Nanobody variants against a stress-response A/B barrel protein

The target is a stress-response A/B barrel domain-containing protein: MSIITHIVLFQFKADASPEAVKDVCTRMLALRENCLHPTSQKPYILTSSGGVDNSIEGIQNGITHAFVVKFASTEDRDYYVNKDPAHRTFVQSLDGVIEKAQVVDFTGGVF

The starting nanobody, numbered sequentially along its chain, is: DVQLVESGGGLVQAGGSLRLSCAASGFTFSDYYYQWGRQAPGKGREWVSGISKDGKVKAYASSVKGRFTISRDNAKNTLYLQMNNLKPEDTALYYCARFDYGGLTGGYNYWGQGTQVTVSS

In silico complex, binder last:
């Protein structure tokens, strides 16, 4: 059982309102409470955090916001990505607000 | 031929109610997730509400939570949005969409033509 770190990078559309951006970010973080394990019916996301880019290198390549989500196992991450209806409903809602998204997952210390 | 046709829009006084319908044809309605979006003049499209295949998971934008209810009737191939306690800021063209899921960065919404909702004070 290996902890999976799931990194999500968003570029919001330039014409997305501040209210729409805040709503997406709020709902992204709420997935920790809203995504329920299919067997236990309890939350299974270990941690979730995120924020607006404040990097100083100038190489964010249009990314405006980043989120870091951790899972206790590959099985939990796979359910989240492939099956979880709260996650799916969230993903559907991104159309028209997000210009692009990038995802990188890793197991700590595996290179 | 995939079609989504919205109806039920109109002019309503603030505080009033409307029920929007989205009739689907040309595909198996029950196989998909759906959503409502809206677009006010001079603004980008705003997500309003979404619903899972079996209707058990529903989600709402914070601006409409508690006032709007999404539902679906798989037997009638129809998606609904019940809108209560309408406010002038709800004035927009309302669209339904079928979601073809492909992961966080994938997936594509297939949008209808929209129905106009106008809320006057």

Every structure and every effect on binding described here comes from computation rather than experiment.

What does G50→T do to the starting design, which serves as the first reference? The binder's G50 lies in CDR2 and only grazes target T89.

Computed binding goes down sharply, and the variant cannot be placed on the target with confidence. Glycine has no side chain, so a likely explanation is that the two proteins approach too closely here to admit a branched threonine. The mutation is set aside.

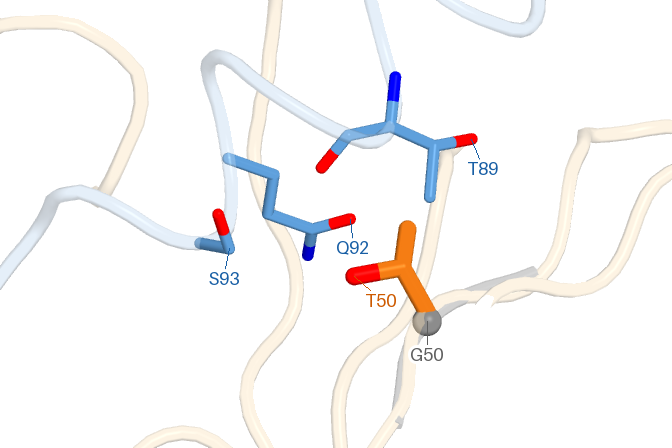
G50→T is laid onto the reference pose, with the old residue in gray, the new one in orange and target T89, Q92 and S93 in blue. Dashes in these pictures mark polar contacts in a single prediction; the text counts only contacts that most of the models share.

In CDR3, the binder's N109 forms hydrogen bonds with target D95 and the backbone of target Q92. How does N109→D fare?

There is a large drop in computed binding, and no reliable pose emerges. Aspartate has nearly the shape of asparagine, but its charged side chain cannot donate a hydrogen bond. It probably forfeits both bonds while being repelled by target D95.

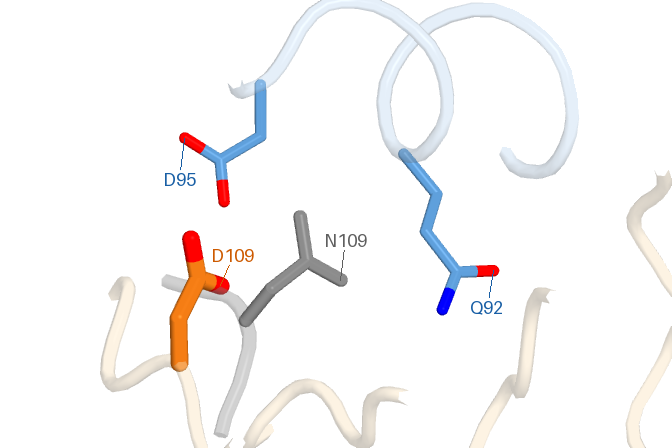
N109→D is overlaid on the reference pose beside target Q92 and D95.

What follows from F99→S, given that this CDR3 phenylalanine rests against target V91 and Q92?

Computed binding is essentially unchanged, and the reference keeps F99. Serine still touches target Q92 but no longer reaches V91, while binder Y33 picks up a contact with Q92. The ring appears dispensable in this setting, perhaps because the added contact offsets the loss.

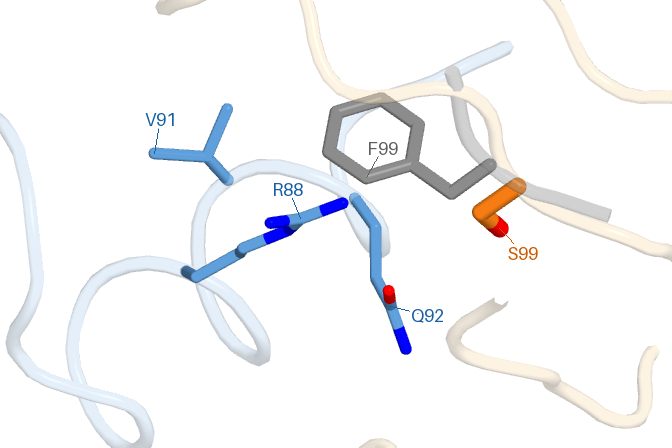
F99→S is shown with target R88, V91 and Q92.

The binder's Y33, in CDR1, lies against target P85 and R88. Which way does Y33→L move the prediction?

Computed binding goes down. The variant's placement is too uncertain for its contacts to be read. Leucine may be a poor partner for target R88, since it offers the arginine neither an aromatic face nor a polar group.

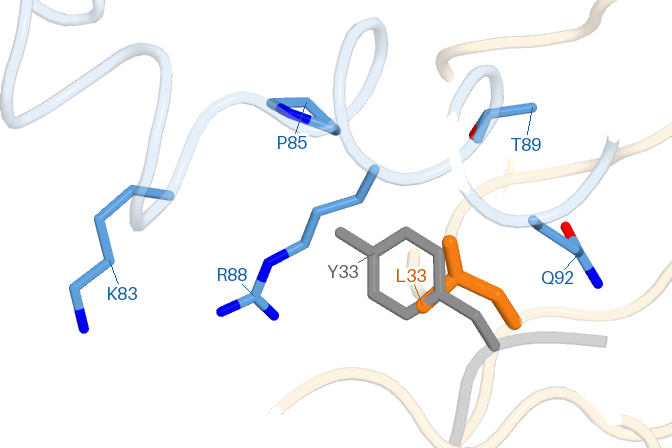
Y33→L appears with target K83, P85, R88, T89 and Q92.

What happens with F99→N, which puts an amide where the binder's ring meets target V91 and Q92?

Computed binding falls steeply, leaving no dependable model of the complex. Loss of the ring is an insufficient explanation, because serine is tolerated. The shape or hydrogen-bonding needs of asparagine may suit the site badly, but there are no contacts with which to check this.

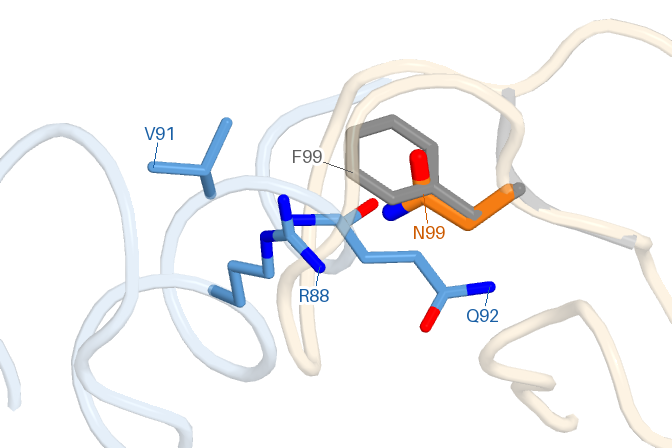
F99→N is laid onto the reference pose near target R88, V91 and Q92.

In CDR2, the binder's V57 sits against target P85 and A86. What is the effect of V57→Y?

Computed binding goes down by a wide margin, and the binder's position becomes uncertain. Proline and alanine present a compact nonpolar patch that a valine can cover at close range. The much larger tyrosine probably lacks room there.

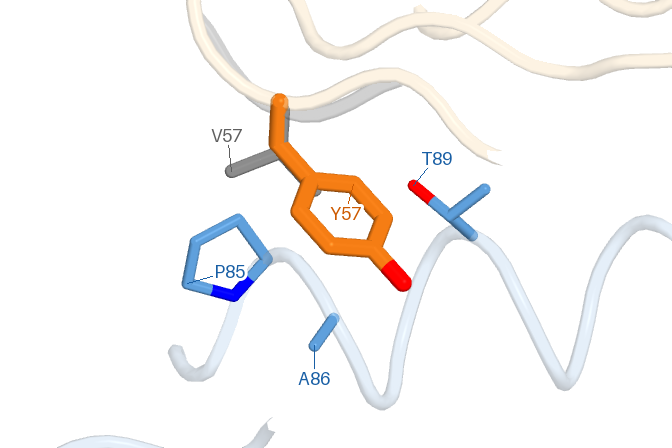
V57→Y is overlaid on the reference pose with target P85, A86 and T89.

How does Y33→D compare with the reference, whose CDR1 tyrosine touches target P85 and R88?

Computed binding goes up, and this variant becomes the reference. D33 gives up the contact with target P85 and forms a salt bridge with R88. Taken with the leucine result, this suggests that the position gains more from complementing the arginine's positive charge than from nonpolar bulk.

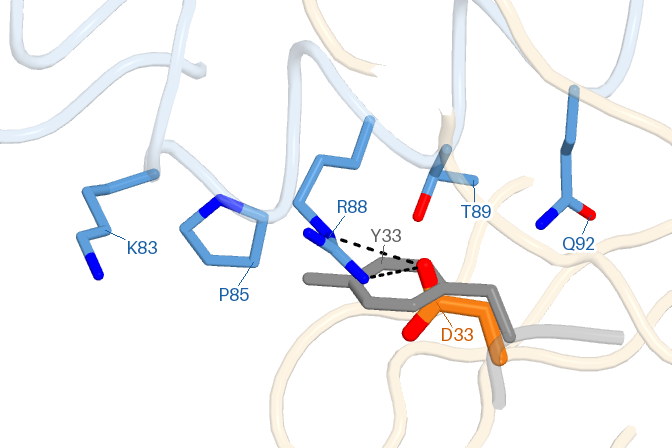
Y33→D is shown among target K83, P85, R88, T89 and Q92.

With D33 in place, the binder's G50 makes only glancing contact with target T89 and Q92. What does G50→L do?

It sends computed binding far down, with no trustworthy pose. Polar threonine and nonpolar leucine have the same effect, which points to size as the likely problem. A residue that makes little contact can still matter by leaving space.

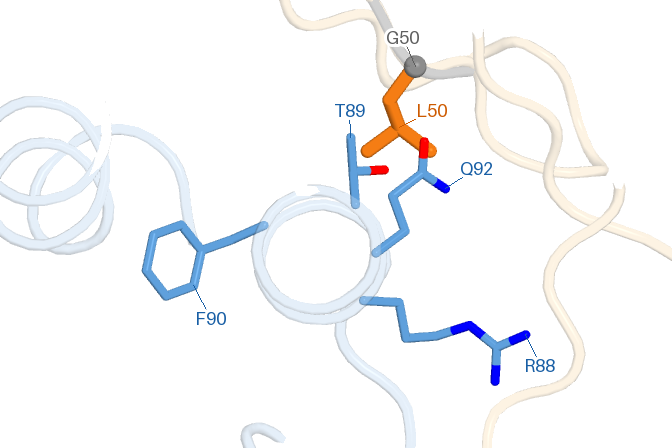
G50→L is laid onto the reference pose beside target R88, T89, F90 and Q92.

The binder's Y101, in CDR3, donates a hydrogen bond to the backbone of target V81 and nestles against N82, R88 and V91. What comes of Y101→A?

Computed binding goes down. The binder shifts, A101 merely brushes target Q92, and binder F99 loses touch with target V91. Binder D33 gains a hydrogen bond and packing with target Q92, but these apparently cannot replace the tyrosine's ring and hydroxyl.

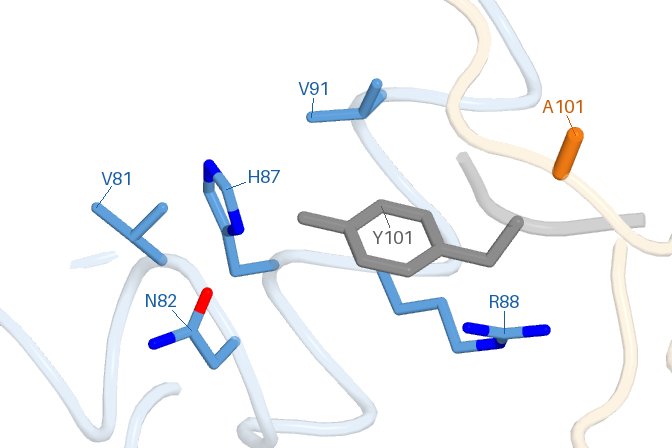
Y101→A appears with target V81, N82, H87, R88 and V91.

What about Y34→I, at a CDR1 position that has only faint contact with target Q92?

Computed binding stays about level, so the mutation is not carried forward. Isoleucine is just as marginal to the interface, which probably explains the tolerance. Elsewhere, binder L104 gains contacts with target F10 and A101, while binder Q35 loses its hydrogen bond to the target's Q92 backbone, changes that may roughly cancel.

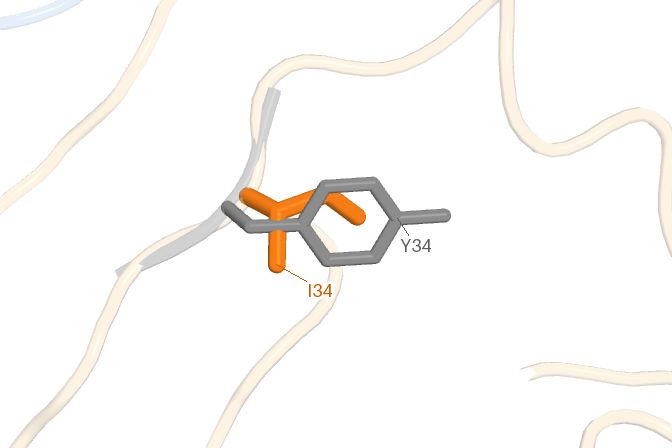
Y34→I is shown with no target residue near enough to draw.

How does the design respond to Y101→V, which replaces the tyrosine that touches target V81, N82, R88 and V91 with a short, branched side chain?

The fall in computed binding is large. The pose moves and V101 finds no lasting contact with the target. Binder L104 now meets target V91 and A101, but binder Q35 loses its bond to the backbone of target Q92. Valine, like alanine, seems too short to do the tyrosine's job.

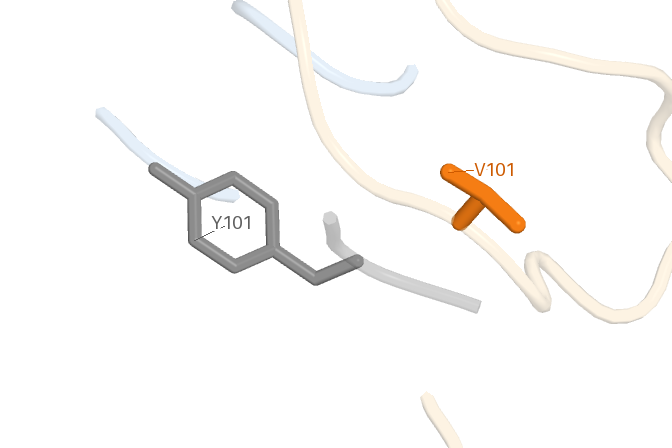
Y101→V is shown with the reference binder laid onto the variant's pose and no target residue close enough to draw.

The binder's F99 still lies against target V91 and Q92. What does adding a hydroxyl through F99→Y do?

Computed binding rises, and the reference now carries Y33→D + F99→Y. Y99 keeps the contact with target Q92, though not with V91. Binder W47 gains packing against target Q92 and binder L104 against target F10, while binder Q35 loses its bond to the Q92 backbone. No hydrogen bond from the new hydroxyl to the target appears, so the benefit may come from small adjustments across the interface.

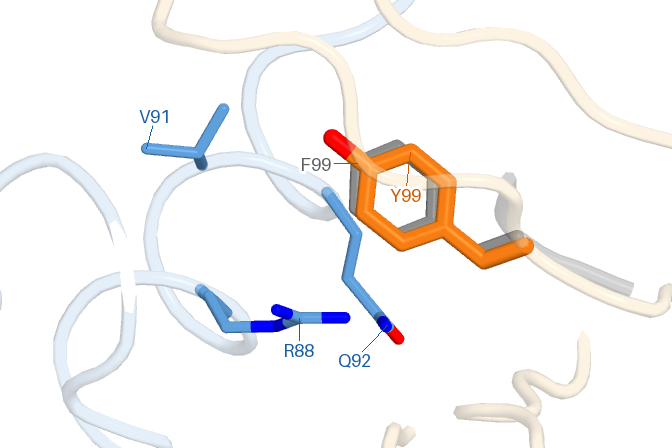
F99→Y is drawn with target R88, V91 and Q92.

What is the result of G103→V, where the CDR3 glycine just skims target V91?

Computed binding drops a long way. The valine makes no consistent target contact, binder Y101 parts from target V91, and binder W47 loses both its hydrogen bond and its packing with target Q92. Binder D33 and Q35 do gain contacts with that glutamine. Glycine plausibly allows a loop shape that the more restricted valine cannot adopt.

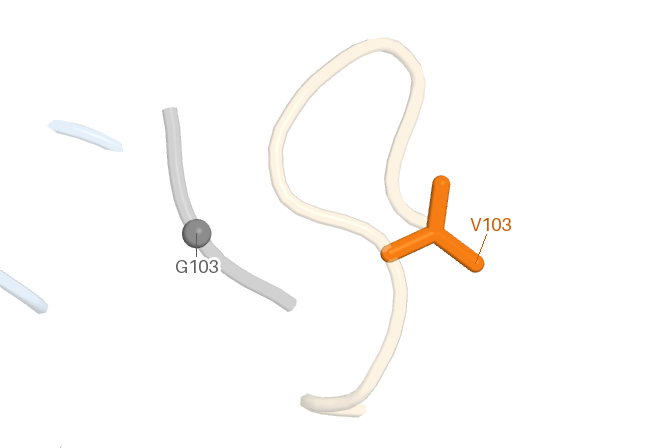
G103→V is shown with the reference binder overlaid on the variant's pose and no target residue within drawing range.

In CDR2, the binder's K53 sits close to target R88, and both are positively charged. What does K53→D do?

Computed binding goes up, and the mutation joins Y33→D + F99→Y in the reference. D53 forms a salt bridge with target R88, so the likely cause is a repulsion turned into an attraction. Target Q92 also gains a hydrogen bond with the backbone of binder Y34 and a contact with binder Q35, which may contribute.

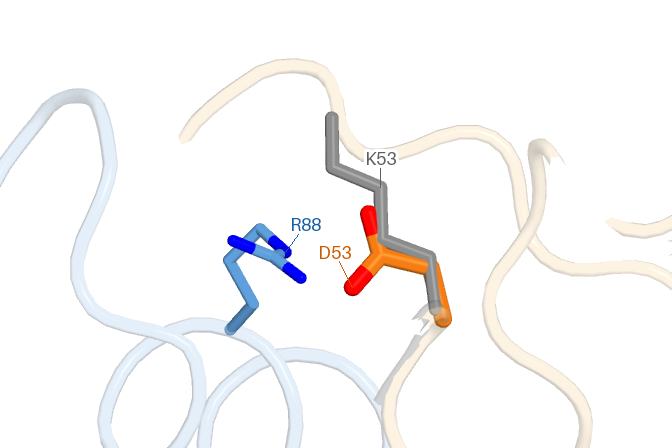
K53→D is shown beside target R88.

In this reference, the binder's Y101 hydrogen-bonds to target H87 and the V81 backbone, and lies against N82, R88 and V91. How does Y101→M, with its long, flexible side chain, fare?

Computed binding goes down heavily. Methionine only grazes target R88, binder W47 loses its hold on target Q92, and binder L104 leaves target F10. A new salt bridge between binder R45 and target D95 does not make up the difference. Nonpolar character alone seems insufficient here, although the variants do not separate the role of the ring from that of the hydroxyl.

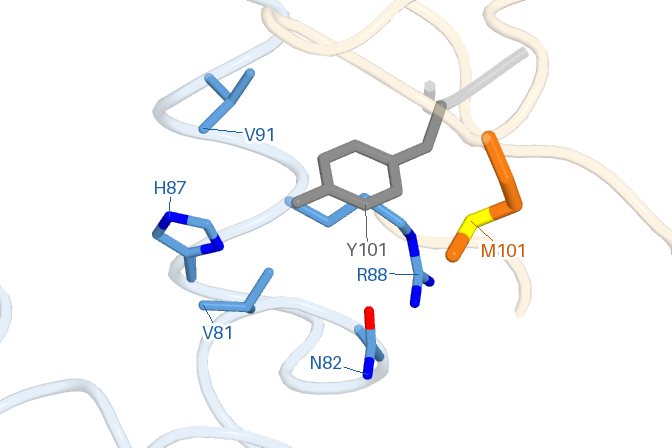
Y101→M appears among target V81, N82, H87, R88 and V91.

The binder's T105, in CDR3, is in light contact with target A101. Where does T105→L leave the prediction?

Computed binding holds roughly steady, and the reference keeps T105. Leucine settles against target I98, K100 and A101, so the contacts do not explain the lack of change. Touching more of the target is no guarantee of a predicted gain.

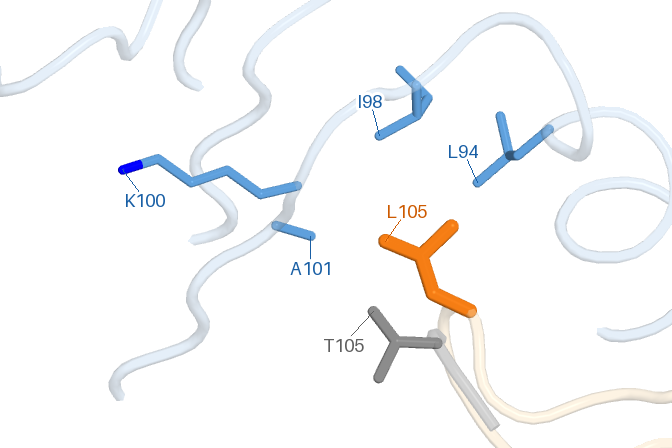
T105→L is drawn with target L94, I98, K100 and A101.

What does Y99→D do, when the binder's tyrosine at this position leans on target Q92?

Computed binding goes down sharply, and Y99 stays. D99 still touches target Q92 and adds a hydrogen bond to it, and binder R45 forms a salt bridge with target D95, but the backbone of binder Y34 loses its bond to Q92. These changes do not readily explain so large a fall. Aspartate and asparagine may both pay more than the small serine does for taking their polar groups out of water.

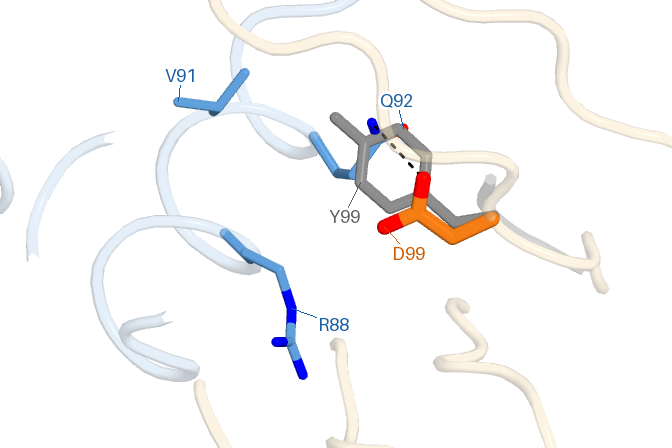
Y99→D is shown with target R88, V91 and Q92.

The best design overall carries Y33→D + K53→D + F99→Y, and its computed binding is far above that of the start, with a confidently modelled interface. Its sequence is: DVQLVESGGGLVQAGGSLRLSCAASGFTFSDYDYQWGRQAPGKGREWVSGISDDGKVKAYASSVKGRFTISRDNAKNTLYLQMNNLKPEDTALYYCARYDYGGLTGGYNYWGQGTQVTVSS

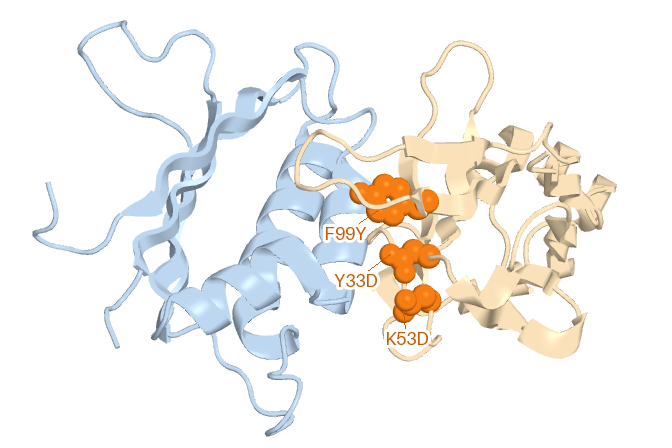
The whole final complex is shown with the target in pale blue, the binder in pale orange and the side chains from Y33→D + K53→D + F99→Y as orange spheres.

The predictions favor a binder built around the target helix bearing R88, V91 and Q92. Target R88 is best met by aspartates at binder positions 33 and 53. Tyrosine is preferred at binder position 101, where it combines packing with hydrogen bonds, and at 99, where it joins binder Q35, W47 and the Y34 backbone around target Q92. The compact binder V57 suits target P85 and A86. Binder L104 covers target F10, V91 and A101, although neither it nor W47 is tested by mutation.

The predictions also favor keeping glycine at binder positions 50 and 103, probably for space and loop shape, and a hydrogen-bond donor at 109. They argue against leucine at 33, a bulky ring at 57, asparagine at 99 and aliphatic replacements at 101. Negative charge has to be placed with care: computed binding goes up when aspartate pairs with target R88, and far down when it occupies binder position 99 or sits at 109 beside target D95.